Designing an antibody against a DUF1090 family protein

The starting design is an antibody Fv, a pair of heavy-chain and light-chain variable domains, modelled against two helical stretches and the adjoining loops of a DUF1090 family protein from Duganella lactea. All structures and binding outcomes here are computed predictions, and experiments might show something different.

Target sequence: MKKYLMYLFLVASVAPGLAQAQSRREMCMEKCTAEPGMLNTARQQAHDAKLKQLQDQKAAATDPQVKKQLAEQEEAELEKYQTAVEKVCKHICSAFPQ

Starting design: VH: EVQLQESGAELMKPGASVKISCKATGYTDLALLFEWIKQRPGHSLEWIGEIMPGLGLKYYNEKVKGKVTFTADASSNTAYMQLSSLTSEDSAVYYCARIEGGNIYWGQGTTLTVSS VL: DIELTQSPATLSVTPGDSVSLSCRASQSTSKYFHWYQQKSHESPRLLIKYISELDSGIPSRFSGSGSGTDFTLSINSVETEDFGVYFCQQVSSYTVTFGGGTKLDIK

Co-folded model of the target and the binder:
């Protein structure tokens, strides 16, 4: 999420003298990936539950190495979720030309 | 297979507003994209814009800014196009269409006549 | 906007003639370039998609070619059912535009 936002911000500022219109597919992807409920209810609930489990375990852990491992698992779950949403959005937004 | 049914012909007075509907039947998903195209008698096809009801996405040709409003009812797979402040220039056949696999599939057209 | 210019505006031909219809774009287009046929009082019908791919059910006497800014629809041995208006279309990432049309009339 932090890395993705940095890339979007940097790309937008690369050519300040040349206004770059966002394509319809790009706007579709931006809106779709930000839209809640792109996954079905079961997949959303599984993600929410796994994320909460990892966050609770990380808050309870006292060993720095265990906290680090749990933080890595949390990041992996967030990336898995983002990838699943992006896959759904790529299908939906394929209605627009690249 | 998705089929499109547009609302019936409209006879309107200048200054009025009209709302044209396009209902999709058959299997649809969130990727359903409705296109709107205008054709005045003896003229070519003009792209008005599009709406994807599943995401509430709307895109308008710059030339119709302020004239046209898209809405939709995603639960009934129906798209609407409202034309405001009608003039004789708005007299045309209005097509809705859908895109599937890069192909356009057209509705039957709605004839709008604006006459004083 | 990418402006599409079709020529000629009208072609008068006898059934059996072979014809070519031209469409020129004001700038290079993508592969999303299509041809439509429209008969009087009917909706347009897709003929050729992606420059050269025949749509399902379209007779092989129709063909499309071109690239960049210059595109051609060809009809080998025109039949009476082919008379009508033909439109080119481009679909960019930003807009959709159509050509002005070529009317194919019986001589």
């Amino acid at each position: 999420m932090k890395k993705y936002l940095m890339y979007l911000f940097l790309v937008a500022s690369v050519a300040p003298g040349l206004a770059q219109a966002q394509s319809r597919r790009e706007m579709c992807m931006e809106k779709c990936t930000a839209e809640p409920g792109m996954l079905n209810t079961a997949r959303q609930q599984a993600h929410d539950a796994k994320l909460k489990q990892l966050q609770d375990q990380k808050a309870a852990a006292t060993d720095p190495q265990v906290k680090k491992q749990l933080a890595e698992q949390e990041e992996a779950e967030l990336e898995k979720y983002q990838t699943a949403v992006e896959k759904v959005c790529k299908h939906i937004c394929s209605a627009f030309p690249q | 297979e998705v089929q499109l049914q547009e609302s019936g012909a409209e006879l309107m007075k200048p200054g009025a507003s009209v709302k044209i509907s396009c209902k999709a039947t058959g299997y649809t998903d969130l990727a359903l994209l409705f296109e709107w195209i205008k054709q005045r008698p003896g003229h070519s096809l003009e792209w008005i814009g599009e709406i994807m009801p599943g995401l509430g996405l709307k895109y308008y040709n710059e030339k119709v800014k302020g004239k046209v409003t898209f809405t939709a009812d995603a639960s009934s797979n129906t798209a609407y196009m409202q034309l405001s402040s009608l003039t004789s220039e708005d007299s045309a056949v209005y097509y809705c269409a859908r895109i599937e696999g890069g192909n356009i599939y057209w509705g039957q057209g709605t004839t709008l006549t604006v006459s004083s | 906007d990418i402006e599409l210019t079709q020529s000629p505006a009208t072609l008068s031909v006898t059934p059996g003639d072979s014809v070519s219809l031209s469409c020129r774009a004001s700038q290079s287009t993508s592969k999303y370039f299509h041809w439509y046929q429209q008969k009087s009082h009917e909706s347009p019908r897709l003929l050729i998609k992606y420059i050269s791919e025949l749509d399902s059910g379209i007779p092989s006497r129709f063909s499309g070619s071109g690239s960049g800014t210059d595109f051609t629809l060809s009809i080998n041995s025109v039949e009476t059912e082919d008379f009508g208006v033909y439109f080119c279309q481009q679909v960019s990432s930003y807009t959709v535009t159509f050509g002005g049309g070529t009317k194919l009339d019986i001589k």

Numbering is sequential along each chain. Heavy-chain Leu30, Ala31, Leu33 and Met52 cover a hydrophobic patch formed by the target's Ile92, Ala95 and Phe96, while heavy-chain Asp29 hydrogen bonds to target His91. Heavy-chain Leu55 and Leu57 lie along the other helix, where heavy-chain Glu50 forms a salt bridge with target Arg24. Light-chain Tyr32 and Val91 rest against target Pro97, and light-chain residues 92 to 94 meet the segment ending at Arg24.

What does heavy-chain Y59E do to this design? It makes a poorer predicted binder. The tyrosine lies against target Arg24, Met27 and Phe96, and losing its broad ring may be costly in this setting. The variant cannot be placed reliably, so the glutamate's contacts are unknown.

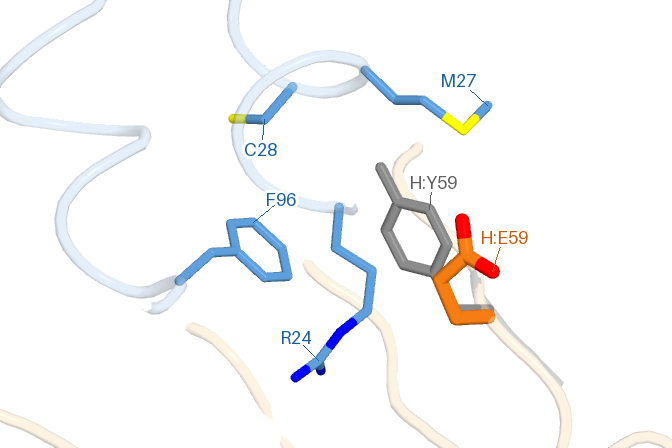
Heavy-chain Y59E laid onto the earlier pose, with the old side chain gray, the new one orange and target Arg24, Met27, Cys28 and Phe96 blue. In every panel, a dashed line is a polar contact in that particular model; the description keeps to bonds found in a majority of the models.

How does light-chain S93G+Y94F fare? The pair is expected to hurt. Ser93 hydrogen bonds with target Arg24 and the Gln98 backbone, while Tyr94 covers target Ala21 to Ser23. Each mutation removes a hydroxyl and glycine may loosen the loop, but no dependable structure emerges to show which matters.

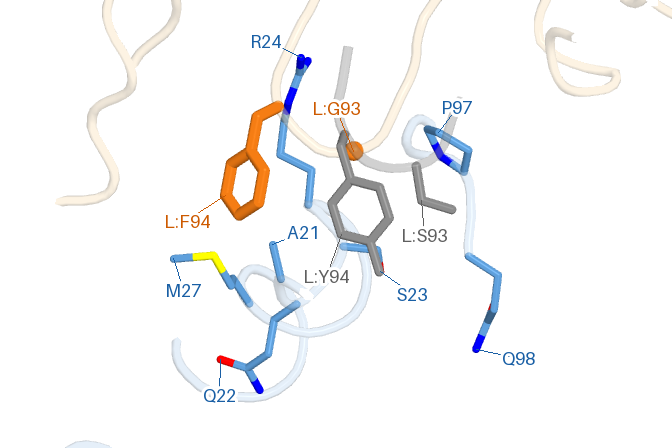
Light-chain S93G+Y94F with target Ala21 to Arg24, Pro97 and Gln98.

What follows from heavy-chain L57H? This variant is expected to be a weaker binder, and its placement is uncertain. Leucine sits against target Cys28 and Lys31, whose sulfur and hydrocarbon stem probably suit it better than a polar ring. The starting design remains the running best.

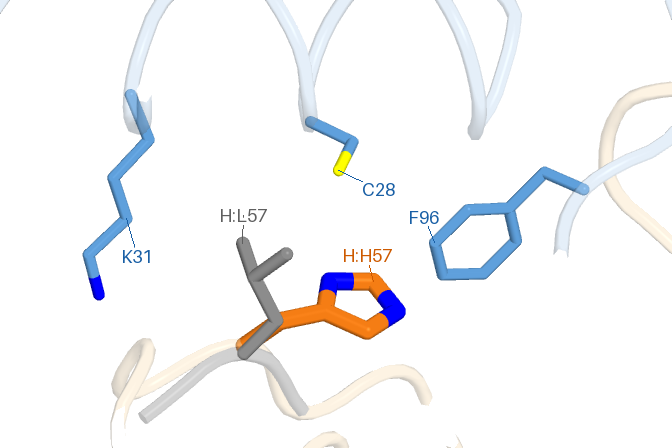
Heavy-chain L57H laid onto the earlier pose, with target Cys28, Lys31 and Phe96.

What happens with heavy-chain L30P+E50D? The result is a better predicted binder and becomes the running best. Pro30 gives up leucine's contact with target Ile92, and the shorter Asp50 leaves target Phe96 but keeps the Arg24 salt bridge. Elsewhere, heavy-chain Met52 gains target Cys28, heavy-chain Leu55 gains Lys31, and light-chain Tyr32 gains Phe96. The interface may settle more snugly, though neither mutation can be credited alone.

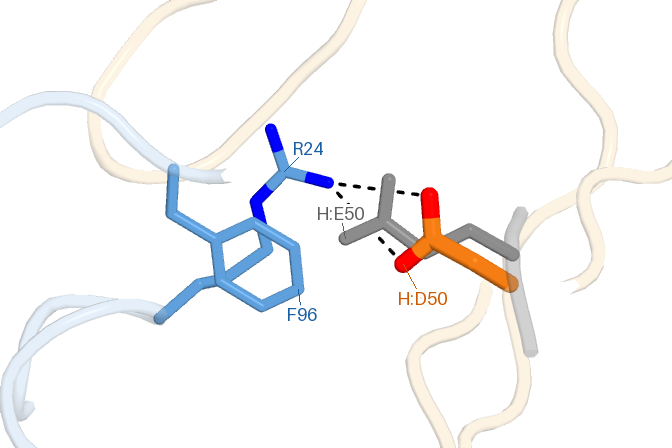
Heavy-chain E50D with target Arg24 and Phe96.

How does this design respond to heavy-chain Y59E + light-chain V91T? The combination is predicted to be very harmful. Tyr59 now rests on target Arg24 and hydrogen bonds to its backbone, while Val91 meets target Pro97. Threonine keeps valine's shape but might press a hydroxyl against that nonpolar ring. Without a trustworthy model of the complex, this remains conjecture.

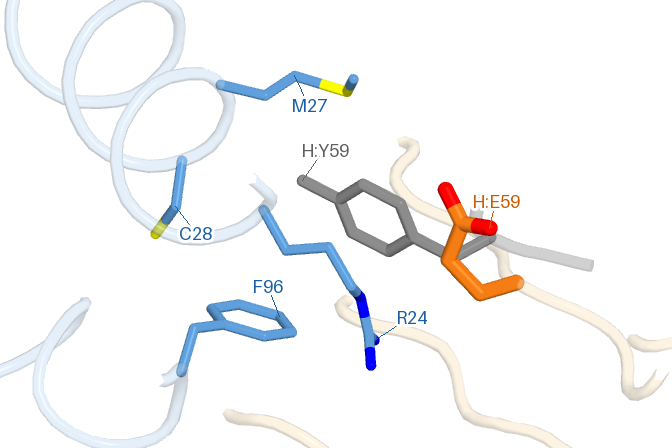
Heavy-chain Y59E with target Arg24, Met27, Cys28 and Phe96.

What is the effect of light-chain Y32G+V96I? It gives a poorer predicted binder. Tyr32 hydrogen bonds to the backbone of target Ser94 and lies against Phe96 and Pro97, none of which glycine maintains. Light-chain position 96 only grazes target Arg24 with either side chain. The missing ring is the likelier cause, although heavy-chain Leu57 also loses target Met27 and light-chain Thr95 loses a backbone hydrogen bond to Arg24.

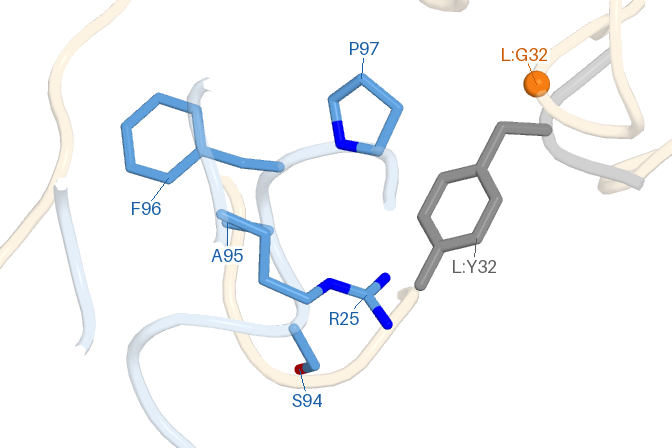
Light-chain Y32G with target Arg25 and Ser94 to Pro97.

What about light-chain S30A? It is expected to hurt. The serine only brushes target Pro97, and alanine makes no lasting contact. However, light-chain Tyr32 loses its hold on target Ser94 and Phe96, and light-chain Thr95 its bond to Arg24. Ser30 may therefore help position the nearby tyrosine.

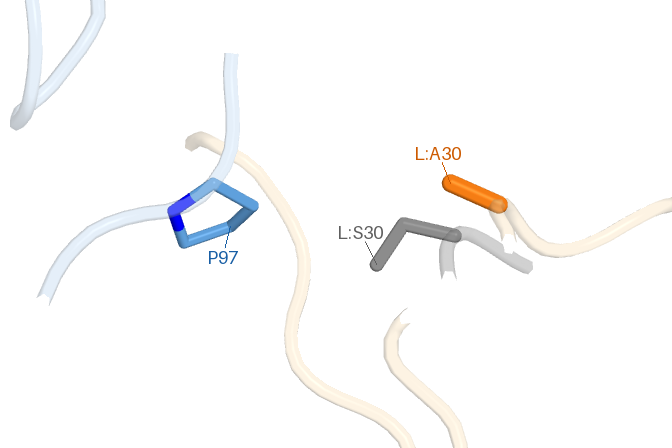
Light-chain S30A with target Pro97.

What comes of adding a methyl group through heavy-chain G101A? The mutation is predicted to be harmless but brings no clear gain, so it is not kept. Glycine has no stable contact, and alanine just reaches target His91 and Ser94. The bond from light-chain Thr95 to target Arg24 disappears here too, suggesting that it matters little.

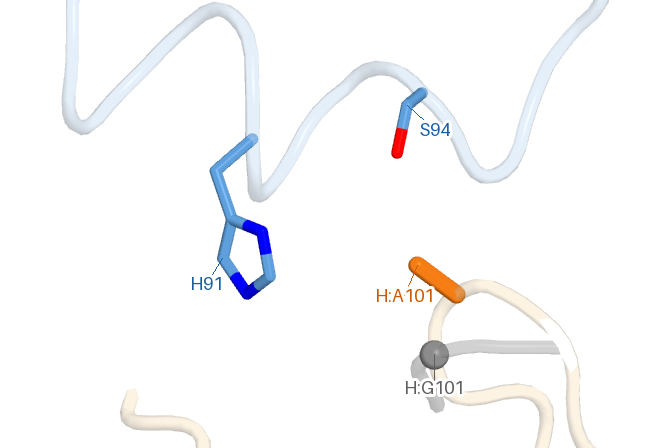
Heavy-chain G101A with target His91 and Ser94.

How does heavy-chain Y59E + light-chain Y94Q compare with the running best? It is expected to be a stronger binder, and both mutations are carried forward. Glu59 still leans on target Arg24, without tyrosine's hydrogen bond or a new salt bridge. Gln94 gives up target Ala21 and Ser23 and only skims Arg24. Light-chain Ser92 and Ser93 lose hydrogen bonds to the target, while heavy-chain Pro30 gains target Met38 and Val88, and heavy-chain Asp29 gains Ile92. Y59E appeared in two poorer variants, so its effect seems to depend on its surroundings, perhaps here through a shift toward the hydrophobic patch.

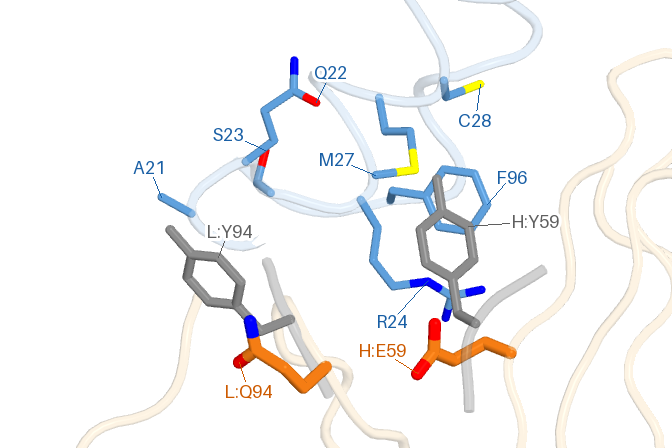
Heavy-chain Y59E + light-chain Y94Q with target Ala21 to Arg24, Met27 and Phe96.

Where does heavy-chain P30A+E59Y lead? It yields a poorer predicted binder. Tyr59 recovers its bond to the target's Arg24 backbone and touches Phe96, and light-chain hydrogen bonds to Arg24 return. Yet Ala30 loses proline's contacts with target Met38, Val88 and Ile92, and heavy-chain Asp29 releases His91 and Ile92. The fit around Pro30 appears to be worth more than the recovered bonds.

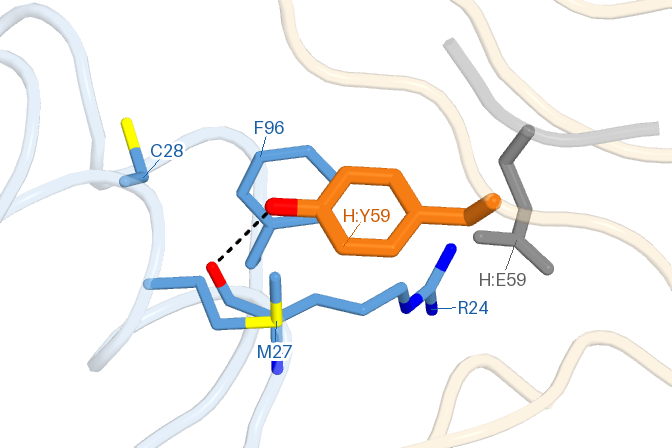
Heavy-chain E59Y with target Arg24, Met27, Cys28 and Phe96.

What does heavy-chain P30F+D50S do? It is expected to hurt badly, and no convincing bound arrangement is found. Serine lacks the charge that pairs Asp50 with target Arg24, while phenylalanine may be too bulky for proline's place among target Met38, Val88 and Ile92. Either could explain the decline.

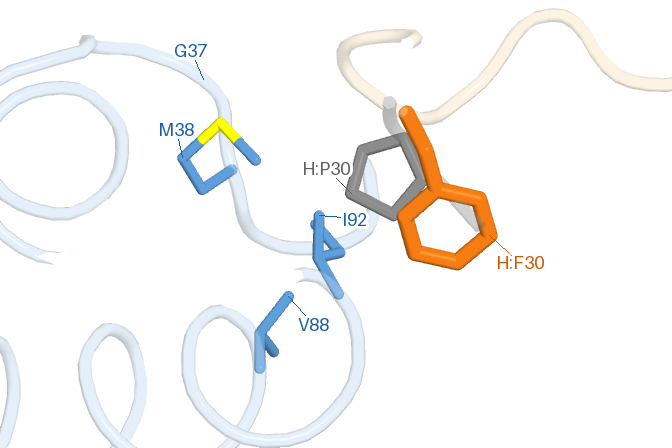
Heavy-chain P30F with target Gly37, Met38, Val88 and Ile92.

How does heavy-chain A31Y+I99E turn out? It is predicted to be harmful. Tyr31 trades alanine's contact with target Ile92 for Met38 and Leu39, including a hydrogen bond to the Met38 backbone. Glu99 scarcely reaches target Ala95, where isoleucine rested. Heavy-chain Asp29 also loses target His91 and Ile92, and heavy-chain Pro30 loses Met38. The large ring may displace its neighbours, and a charge probably suits Ala95 poorly.

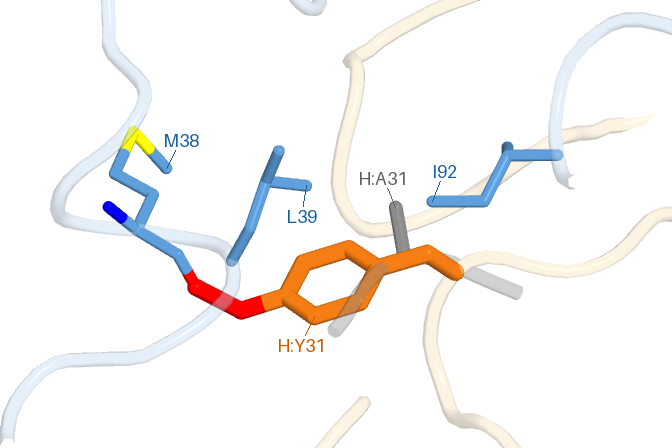
Heavy-chain A31Y with target Met38, Leu39 and Ile92.

What results from heavy-chain L55V + light-chain S92E? The variant is a much poorer predicted binder, with its position on the target unresolved. Leu55 spans target Lys31, Cys32 and Glu35, which the shorter valine may fail to reach. Ser92 lightly touches target Pro97, where extra bulk and charge could also be unwelcome.

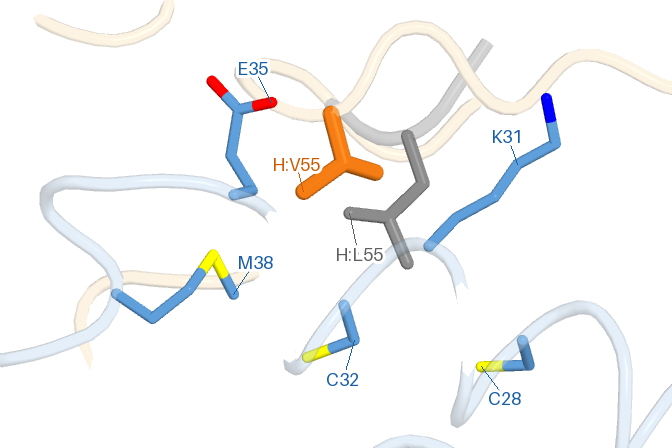
Heavy-chain L55V with target Cys28, Lys31, Cys32, Glu35 and Met38.

What changes with heavy-chain D29Q+G101M? Predicted binding stays about the same, and the pair is not kept. Gln29 loses aspartate's hydrogen bond to target His91 and only grazes Ile92. Met101 loses glycine's faint contact with target His91 and Ser94. The His91 bond thus looks dispensable, unless the two mutations offset each other.

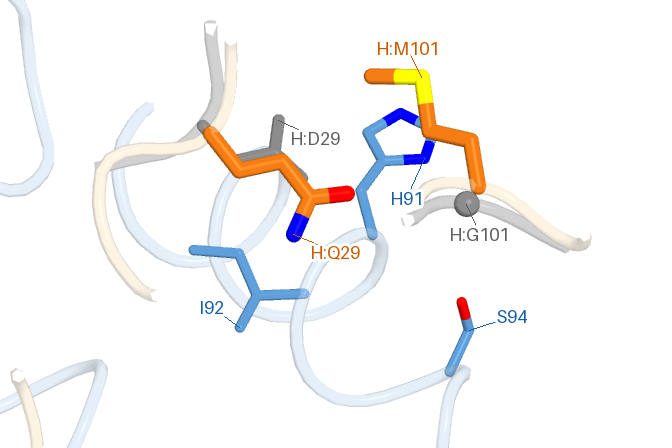
Heavy-chain D29Q+G101M with target His91, Ile92 and Ser94.

How does light-chain V91T+S93G perform? It is expected to be a much weaker binder and cannot be positioned with confidence. Val91 rests on target Pro97, while Ser93 now only skims target Ser23, Arg24 and Pro97. Added polarity beside the proline and a floppier loop are both plausible causes, but neither mutation has been tested alone.

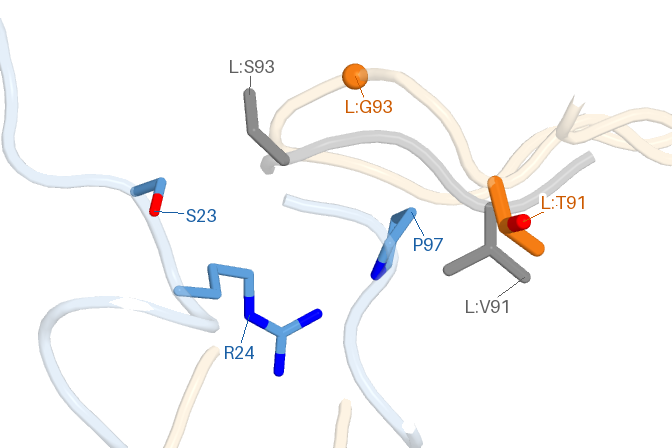
Light-chain V91T+S93G with target Ser23, Arg24 and Pro97.

What is the effect of heavy-chain G54A? It is predicted to be helpful and joins the running best. Both glycine and alanine make only marginal contact with target Glu35, and heavy-chain Asp29 loses its packing against target Ile92, so the contacts do not explain the gain. Alanine may steady the loop by restricting its backbone.

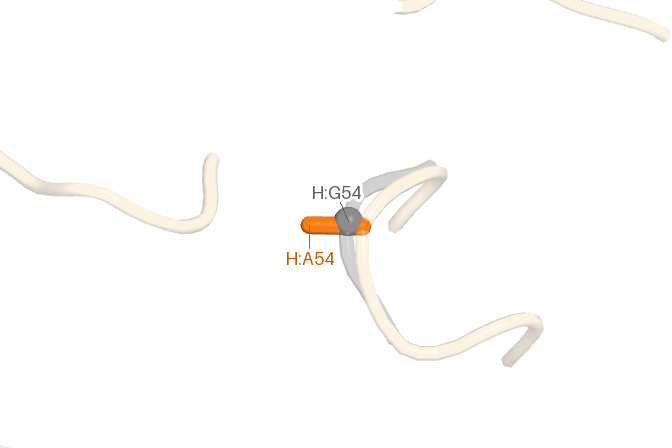
Heavy-chain G54A, with no target residue close enough to be drawn.

What happens when light-chain S93D introduces an acid? It is predicted to be very harmful. Serine only brushes target Arg24, Pro97 and Gln98, whereas aspartate presses against Ser23 and Arg24 and hydrogen bonds to the Arg24 backbone. Heavy-chain Asp29 regains target Ile92, but light-chain Tyr32 loses its Ser94 bond and Phe96 contact. The new contacts may come at the expense of more valuable ones.

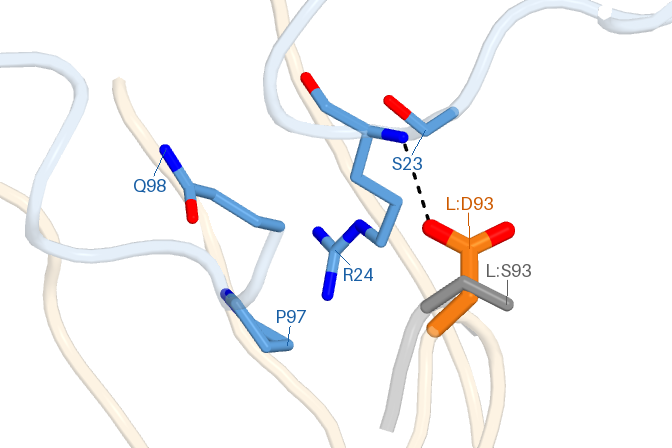
Light-chain S93D with target Ser23, Arg24, Pro97 and Gln98.

How does heavy-chain P30M + light-chain S93W fare? It is a much poorer predicted binder. Met30 touches target His91 and Ile92 but abandons Met38 and Val88, and Trp93 exchanges serine's light contacts for target Ala21 to Ser23. Heavy-chain Asp29 loses its bond to target His91, and heavy-chain Leu55 loses Lys31. Either larger side chain could be disturbing the overall fit.

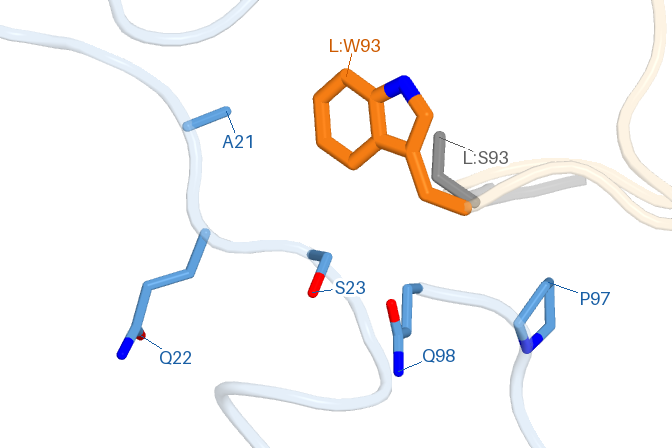
Light-chain S93W with target Ala21, Gln22, Ser23, Pro97 and Gln98.

The best design overall carries heavy-chain L30P+E50D+G54A+Y59E and light-chain Y94Q. It is a far better predicted binder than the start, and its interface is modelled with moderate confidence.

Final design: VH: EVQLQESGAELMKPGASVKISCKATGYTDPALLFEWIKQRPGHSLEWIGDIMPALGLKEYNEKVKGKVTFTADASSNTAYMQLSSLTSEDSAVYYCARIEGGNIYWGQGTTLTVSS VL: DIELTQSPATLSVTPGDSVSLSCRASQSTSKYFHWYQQKSHESPRLLIKYISELDSGIPSRFSGSGSGTDFTLSINSVETEDFGVYFCQQVSSQTVTFGGGTKLDIK

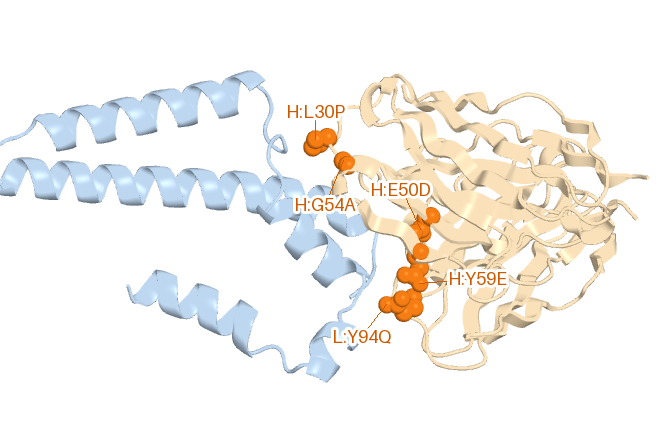
The whole final complex, with the target pale blue, the binder pale orange and the side chains that differ from the start as orange spheres.

Against this target, the predictions favor compact hydrophobic packing from the heavy chain. Pro30 fits against target Met38, Val88 and Ile92, with a small Ala31 beside it. Heavy-chain Leu33, Met52 and Ile99 together cover target Cys28, Ile92, Ala95 and Phe96, and leucines at heavy-chain 55 and 57 suit the helix around target Lys31. Target Arg24 is met by an acid at heavy-chain 50, and alanine is preferred to glycine at heavy-chain 54. Heavy-chain Glu59 is favored only in designs that also carry light-chain Gln94.

On the light chain, the predictions favor aromatic Tyr32 and nonpolar Val91 around target Pro97, with serines at positions 30 and 93. The clearest things to avoid are histidine at heavy-chain 57, alanine at light-chain 30 and aspartate at light-chain 93. Paired mutations also argue, less directly, against bulk at heavy-chain 30 and 31, a shorter side chain at heavy-chain 55 and polarity at light-chain 91. Extra hydrogen bonds are not expected to help when they cost the packing around heavy-chain Pro30 or light-chain Tyr32.